# Nanobody replacements against Hemicentin-2

The target is Hemicentin-2 from Caerostris darwini, possibly a single domain of it.

Target sequence: MHFSVAVLSEIFLEAMVDTSAKMPCSVLQKTDDNVEFIFWYKNDGVNALYTLDARSRPLGEASHVRNETYGDRVKFYVTATQPYLQLDSLRADDSGAYFCRVDYQWSATELTKVNLIVIGKFFM

Starting nanobody, numbered sequentially along the chain: QVQLVESGGGLVQAGGSLRLSCAASRRTDRISEMAWFRQAPGKEREFVAKIRLSDGATTYGDSVKGRFTISRDNAEYLVYLQMDSLKPEDTAVYYCAARDKPVIDPGIPTKKYWGQGTQVTVSS

Co-folded model of the target and the binder:
Amino acid sequence: MHFSVAVLSEIFLEAMVDTSAKMPCSVLQKTDDNVEFIFWYKNDGVNALYTLDARSRPLGEASHVRNETYGDRVKFYVTATQPYLQLDSLRADDSGAYFCRVDYQWSATELTKVNLIVIGKFFM
Amino acid sequence: QVQLVESGGGLVQAGGSLRLSCAASRRTDRISEMAWFRQAPGKEREFVAKIRLSDGATTYGDSVKGRFTISRDNAEYLVYLQMDSLKPEDTAVYYCAARDKPVIDPGIPTKKYWGQGTQVTVSS
């Protein structure tokens, strides 16, 4: 039997330039297992834009590390009823595929894919 | 690649005993924990027991505590599950699992390995 990473859900979002997007991540309550890491990636990027480290602690007490490129524009709300990454002050080049990777202690890694399209302002 | 091979499953009467074995297929100084899980038809996979290989620390699922004992062969990365006072509710496919030692870089997922499973059937 082969265990592989599969996209569990795929979501499409549109948001206006200079506003915010809330990109959901499916973080499942698993019987007798725990989250170890959550990573966010954009497109085919190899470096995470956001890392949550929950090793040896409850999810609400996890360590949060964000890529300096995004700085304060990005926050991950992991304890919300539906966990989500908020990306503020949207720019056109924020458009892309975002991947939330959830690594568990024993269960297979799970992915959520969010396709974000940032729409320019209307001057009408 | 590490492969895990379970053995020792079978049919046993209620109140009886059975010992499962799990062997890793190659040198295993990278493995930090080994565990047993079980899955009955129509139910979610359930944690049974784990052992940390560095110090021998053990953890048990509530439904088996006091009846099952996980142990290891110090030289072989062989893990055993001694199952005593078996009940029909213990009927399941039993899976051996293992985890590598965590890498320093949290962006690299900890590798996990699962066996093919061995059937345990407890008749009344």

Every structure and binding outcome here is computed rather than measured.

## Step 1: A35V and A97Q

Problem: I'm considering ordering A35V with A97Q. Is it predicted to bind better or worse than the starting baseline?

Solution: Far worse; predicted binding drops sharply. Binder Ala35 (CDR1) and Ala97 (CDR3) both pack against target Trp106, and the variant has no reliable pose. Larger side chains may crowd that ring, though neither replacement is tested alone.

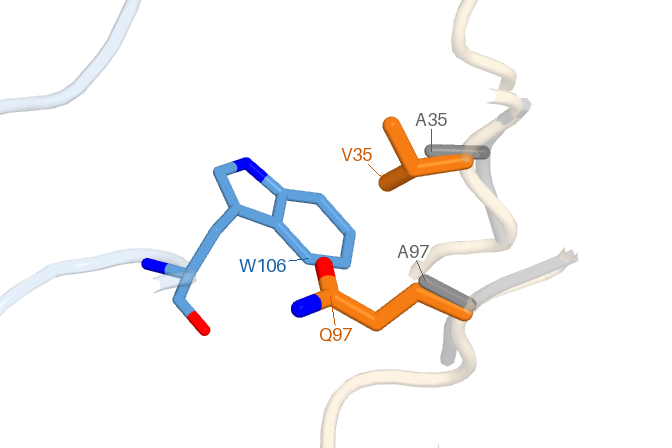
A35V and A97Q, overlaid on the earlier pose, near target Trp106, with old side chains gray, new ones orange and target residues blue. Throughout, dashed lines are the polar contacts of just the one model drawn; the text counts only contacts that most of the models share.

## Step 2: P106L and G107R

Problem: What do P106L and G107R do to predicted affinity?

Solution: They raise it. In CDR3, Pro106 packs against target Phe37, while leucine also reaches target Phe39 and makes a backbone hydrogen bond to target Arg101. Arg107 keeps glycine's backbone bond to Arg101. Wider hydrophobic contact may help, but the credit belongs to the pair, which enters the baseline.

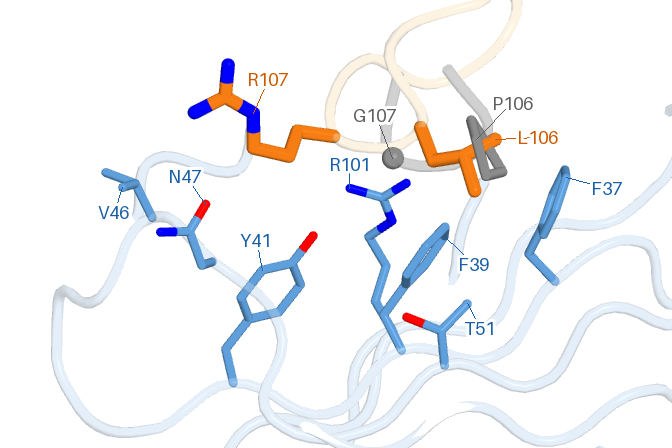
P106L and G107R near target Phe37, Phe39 and Arg101.

## Step 3: R107Y and K112H

Problem: Should I expect R107Y with K112H to boost binding?

Solution: No, expect a steep decline. In the baseline's CDR3, Arg107 bonds through its backbone to target Arg101, and Lys112 packs on target Trp106 while hydrogen-bonding to the backbone of target Tyr104 and Ser107. The variant cannot be docked with confidence. Histidine may lack lysine's reach, though tyrosine could also contribute.

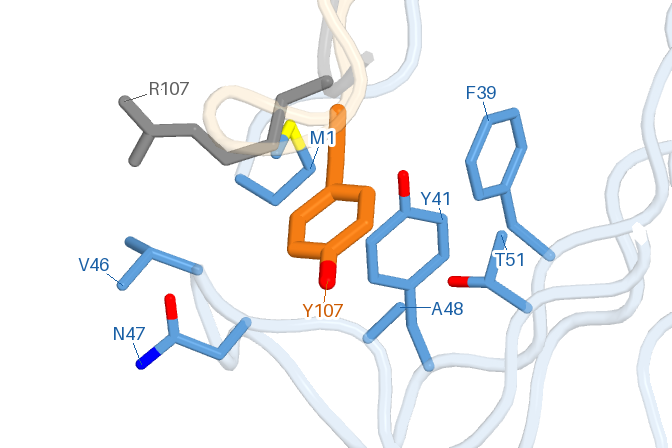
R107Y near target Tyr41, Val46 and Asn47.

## Step 4: A35G and A98L

Problem: Is A35G with A98L predicted to bind better or worse than the baseline?

Solution: Worse; modelled binding drops. Glycine lacks the methyl group that Ala35 rests against target Trp106, and CDR3 position 98 only grazes that ring as alanine or leucine. Binder Lys112 also loses its packing there, although binder Glu33 gains a hydrogen bond to target Gln105. A looser fit around the tryptophan may explain the pair's cost.

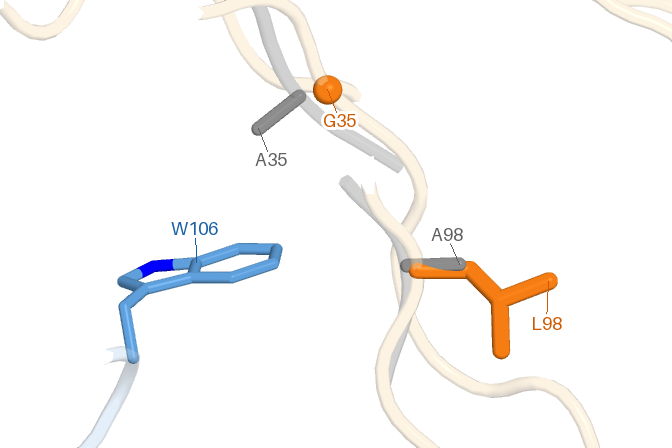
A35G and A98L beside target Trp106.

## Step 5: A35S and R99W

Problem: What do A35S and R99W do to predicted affinity?

Solution: They lower it greatly, and no dependable pose emerges. CDR3 Arg99 normally forms a salt bridge with target Glu36, bonds to the backbone of target Gln105, and packs on Gln105 and Trp106. Tryptophan cannot supply that charge, while serine makes binder position 35 polar beside Trp106. Either could be costly.

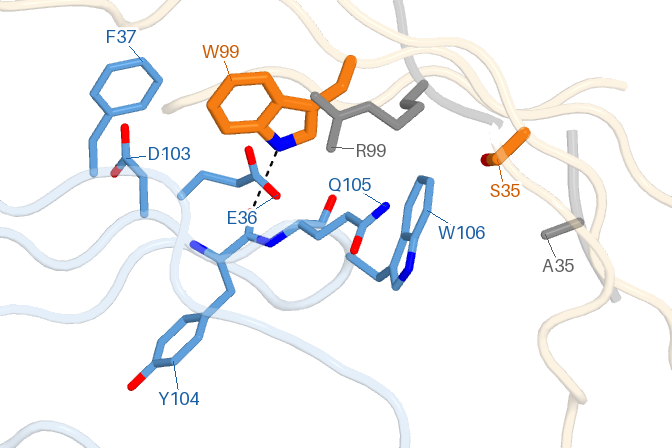
R99W and A35S near target Glu36, Gln105 and Trp106.

## Step 6: L106W

Problem: Should I expect L106W to boost binding?

Solution: No, expect a decline. The binder's new tryptophan keeps the backbone bond to target Arg101, packs on target Tyr41 and bonds to the backbone of target Gly45. However, it gives up leucine's contacts with target Phe37 and Phe39, suggesting it is too bulky for the same seat.

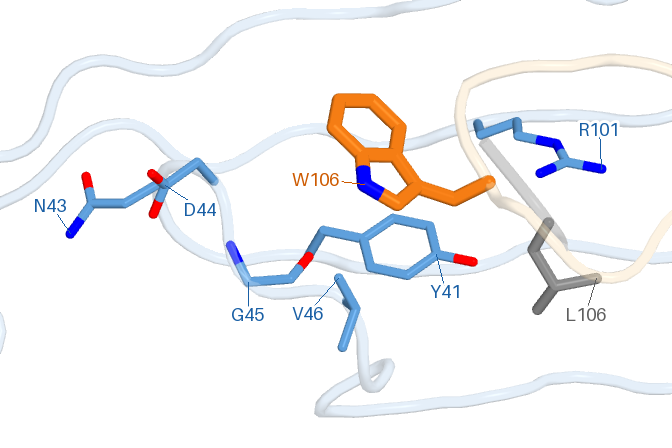
L106W near target Tyr41, Gly45 and Arg101, with the old binder overlaid on the new pose.

## Step 7: R99H and L106R

Problem: If I order R99H with L106R, should I expect better or worse binding than the baseline?

Solution: Worse; predicted binding falls. Binder His99 still packs on target Trp106 but loses the Glu36 salt bridge and the Gln105 contacts. Binder Arg106 leaves target Phe37, Phe39 and Arg101, merely brushing target Arg55. Charge is removed from an ion pair and added at a hydrophobic site, so both replacements may hurt.

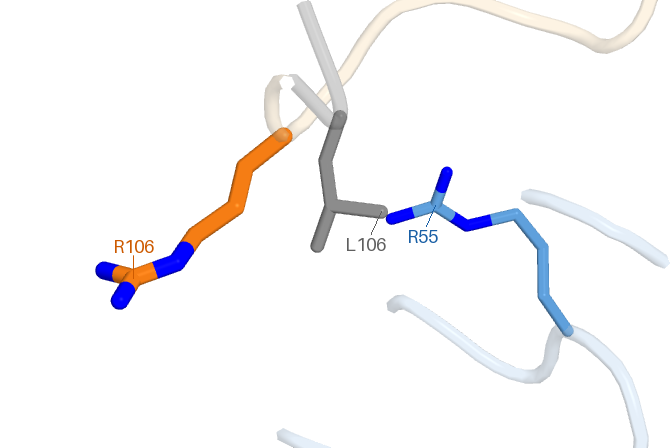
L106R near target Arg55, with the old binder overlaid on the new pose.

## Step 8: K50T

Problem: What does K50T do to predicted affinity?

Solution: It leaves it about the same. CDR2 Lys50 only grazes target Gln105 and Trp106, and threonine only grazes Trp106, so the lysine's length and charge seem dispensable. The baseline stands.

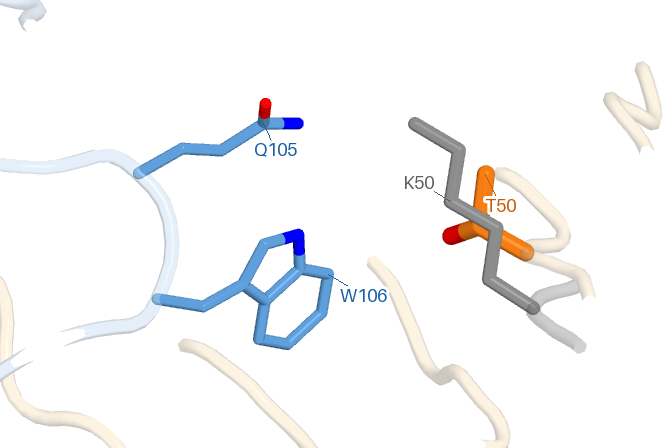
K50T near target Gln105 and Trp106.

## Step 9: R107P

Problem: Should I expect R107P to boost binding?

Solution: No, expect little change, although the pose shifts. Binder positions 106 and 107 lose their backbone bonds to target Arg101, and Leu106 leaves target Phe37 and Phe39. In exchange, binder Pro107 and Pro109 pack on target Phe37, while binder Val103 and Leu106 make backbone bonds to target Arg55. Gains and losses apparently cancel, and Arg107 stays.

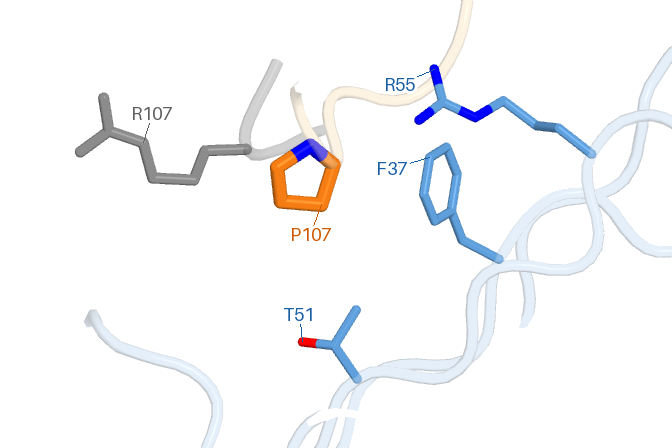
R107P near target Phe37 and Arg55, with the old binder overlaid on the new pose.

## Step 10: R107S

Problem: Is R107S predicted to bind better or worse than the baseline?

Solution: Neither, it is about the same. Serine keeps the hydrogen bond to target Arg101, which uses the binder's backbone and so needs no arginine side chain. The baseline is unchanged.

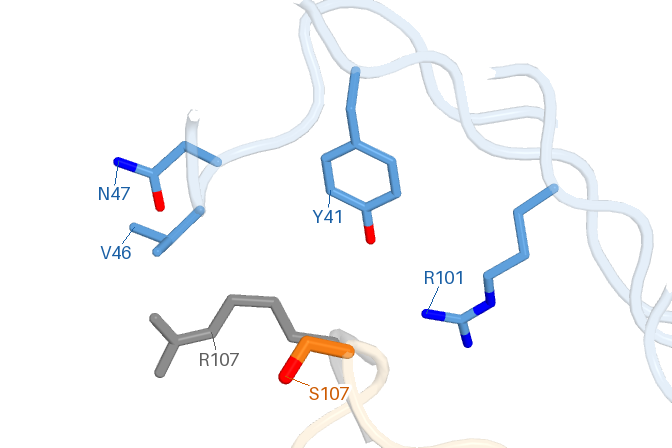
R107S near target Val46, Asn47 and Arg101.

## Step 11: K50V

Problem: What does K50V do to predicted affinity?

Solution: It leaves it roughly unchanged. Valine packs on target Trp106, which lysine hardly reaches, but the extra contact brings no clear benefit. Binder position 50 looks tolerant, and Lys50 stays.

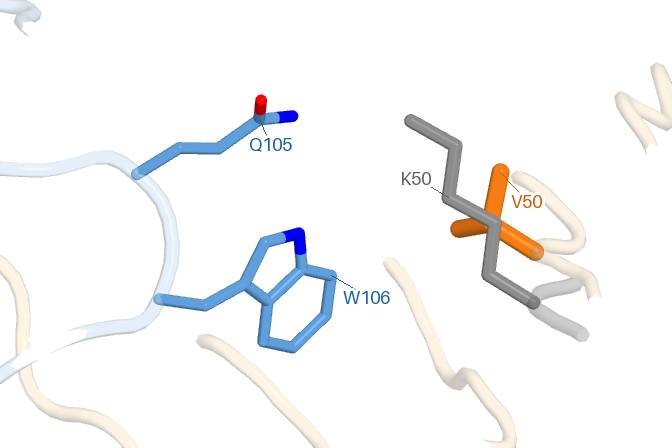
K50V near target Gln105 and Trp106.

## Step 12: P109F

Problem: Should I expect P109F to boost binding?

Solution: Yes, the prediction shows a boost. CDR3 Pro109 packs on target Arg101, and phenylalanine adds target Thr109; a flat aromatic ring generally suits an arginine neighbor. Binder Pro102 gains packing on target Glu36, Phe37 and Arg55, while Leu106 leaves that phenylalanine and Arg107 loses its bond to Arg101. The benefit may therefore involve the whole loop resettling. P109F joins the baseline.

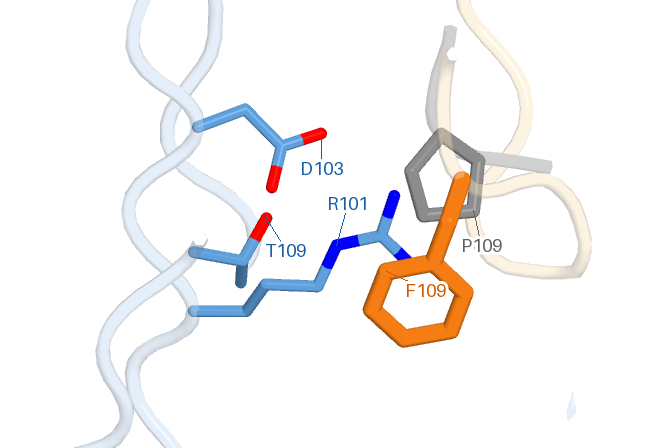
P109F near target Arg101 and Thr109.

## Step 13: V103W and L106I

Problem: I'm weighing V103W with L106I. Is it predicted to bind better or worse than the baseline?

Solution: Worse; computed binding drops. CDR3 position 103 only skims target Phe37 with either side chain. Binder Leu106 now packs on target Phe39, Tyr41, Val46, Asn47 and Ala48; isoleucine keeps the backbone bond to target Arg101 but loses Val46 and Asn47. Its branch near the backbone may fit less well, though V103W could share the cost.

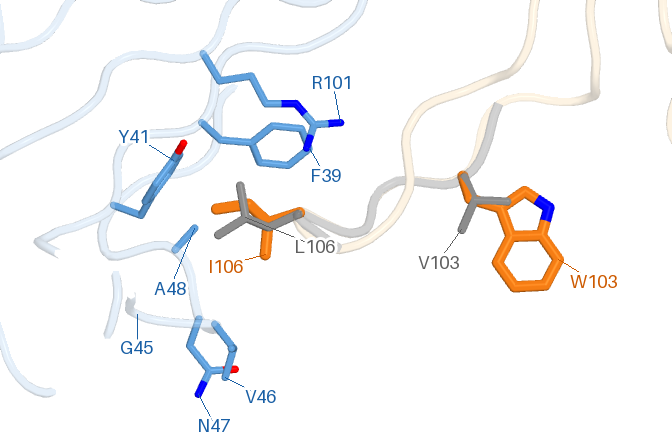
L106I and V103W, with target Phe39, Tyr41, Val46 and Asn47.

## Step 14: L106P

Problem: What does L106P do to predicted affinity?

Solution: It raises it. Proline keeps leucine's contacts except target Val46 and adds a backbone hydrogen bond to target Tyr41. Binder Ile104 gains packing on target Arg55, while Arg99 loses its bond to the target Gln105 backbone. The rigid ring may hold CDR3 in a favorable shape. The starting residue thus returns to the baseline, with different contacts now that Arg107 and Phe109 accompany it.

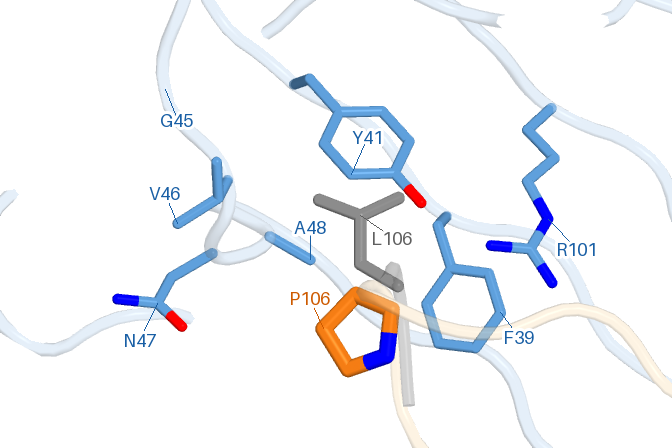
L106P near target Phe39, Tyr41, Asn47 and Arg101.

## Step 15: P106I

Problem: Should I expect P106I to boost binding?

Solution: No, expect a decline. Isoleucine loses proline's packing on target Asn47 and its backbone bond to target Tyr41, and binder Ile104 leaves target Arg55. Binder Arg99 regains its bond to target Gln105, and Phe109 reaches target Phe3, without making up the difference. Shape seems to matter here beyond hydrophobicity.

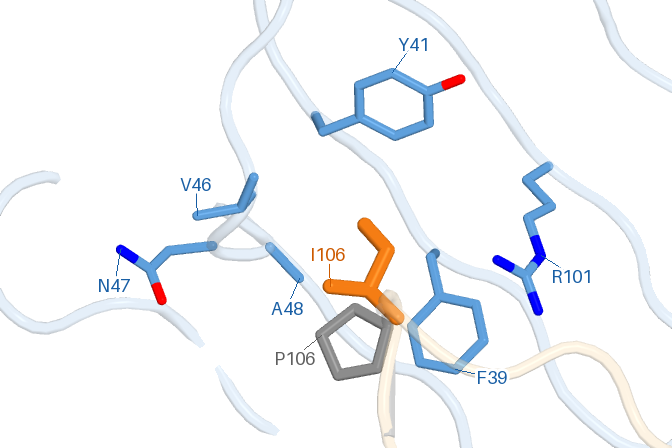
P106I near target Phe39, Tyr41 and Asn47.

## Step 16: D105N

Problem: Is D105N predicted to bind better or worse than the baseline?

Solution: Far worse; modelled binding drops steeply. CDR3 Asp105 has only slight contact with target Phe39 and Arg101. Asparagine adds a backbone bond to Arg101, and binder Arg99 regains its Gln105 bond, but binder Pro102 leaves target Arg55 and Ile104 leaves target Thr51 and Asp53. The direct contacts do not explain so large a loss. Aspartate's charge may steady the loop or complement the nearby Arg101.

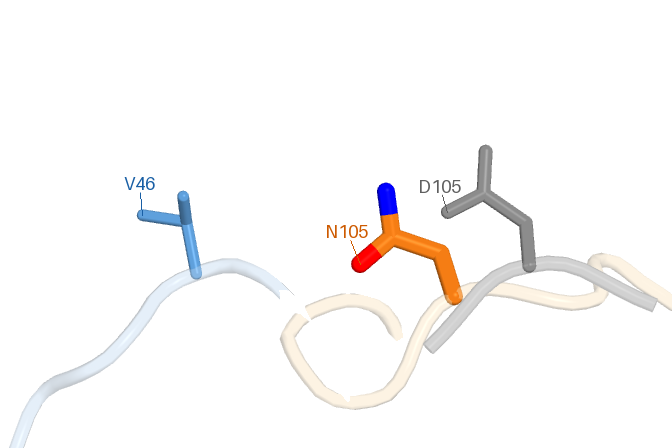
D105N near target Val46.

## Step 17: I104W

Problem: What does I104W do to predicted affinity?

Solution: It lowers it greatly. CDR3 Ile104 packs on target Phe37, Phe39, Thr51, Asp53 and Arg55. Tryptophan trades Arg55 for target Leu52 and Val65, and binder Pro106 leaves target Asn47. Binder Glu44 gains a hydrogen bond to target Thr31, and Phe109 reaches target Phe3. Despite these additions, the large ring may strain the loop's fit.

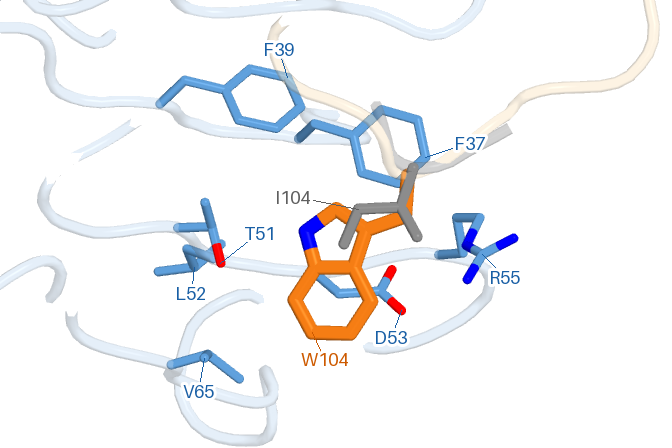
I104W near target Phe37, Phe39, Leu52, Arg55 and Val65.

## The resulting design

The best design is the baseline from step 14, which differs from the start by G107R and P109F. It is predicted to bind far better, with a confidently modelled interface.

Final sequence: QVQLVESGGGLVQAGGSLRLSCAASRRTDRISEMAWFRQAPGKEREFVAKIRLSDGATTYGDSVKGRFTISRDNAEYLVYLQMDSLKPEDTAVYYCAARDKPVIDPRIFTKKYWGQGTQVTVSS

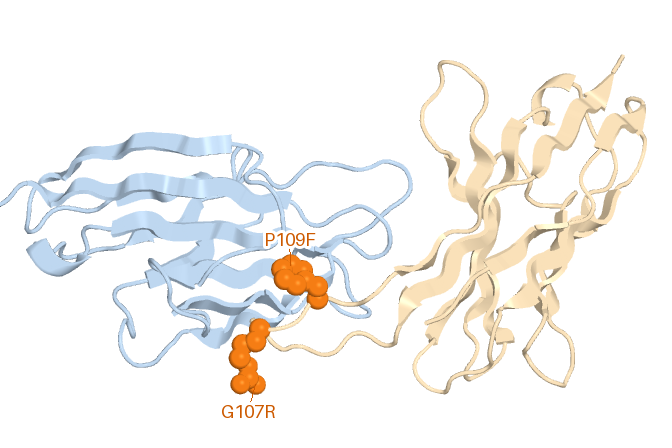
The whole final complex, with the target pale blue, the binder pale orange and side chains that differ from the start as orange spheres.

## What this target wants

The predictions favor a close enclosure of target Trp106 by binder Glu33, Ala35, Phe37, Ala97, Arg99, Lys112 and Trp114. They support keeping small alanines at 35 and 97, Arg99 for its salt bridge to target Glu36, and Lys112 for its bonds to the target backbone, although these positions are only tested in paired replacements. Framework Phe47 adds contact with target Asp32.

Along CDR3, they favor Pro102 and a medium-sized aliphatic Ile104 against target Phe37 and Arg55, an acidic Asp105, a compact Pro106 against target Phe39 and Tyr41, and an aromatic Phe109 against target Arg101. Binder positions 50 and 107 appear more forgiving.

The changes to avoid, on these predictions, are tryptophan at binder position 104 or 106, isoleucine at 106, and neutralizing Asp105. Additional contacts count for little when the loop loses its fit elsewhere.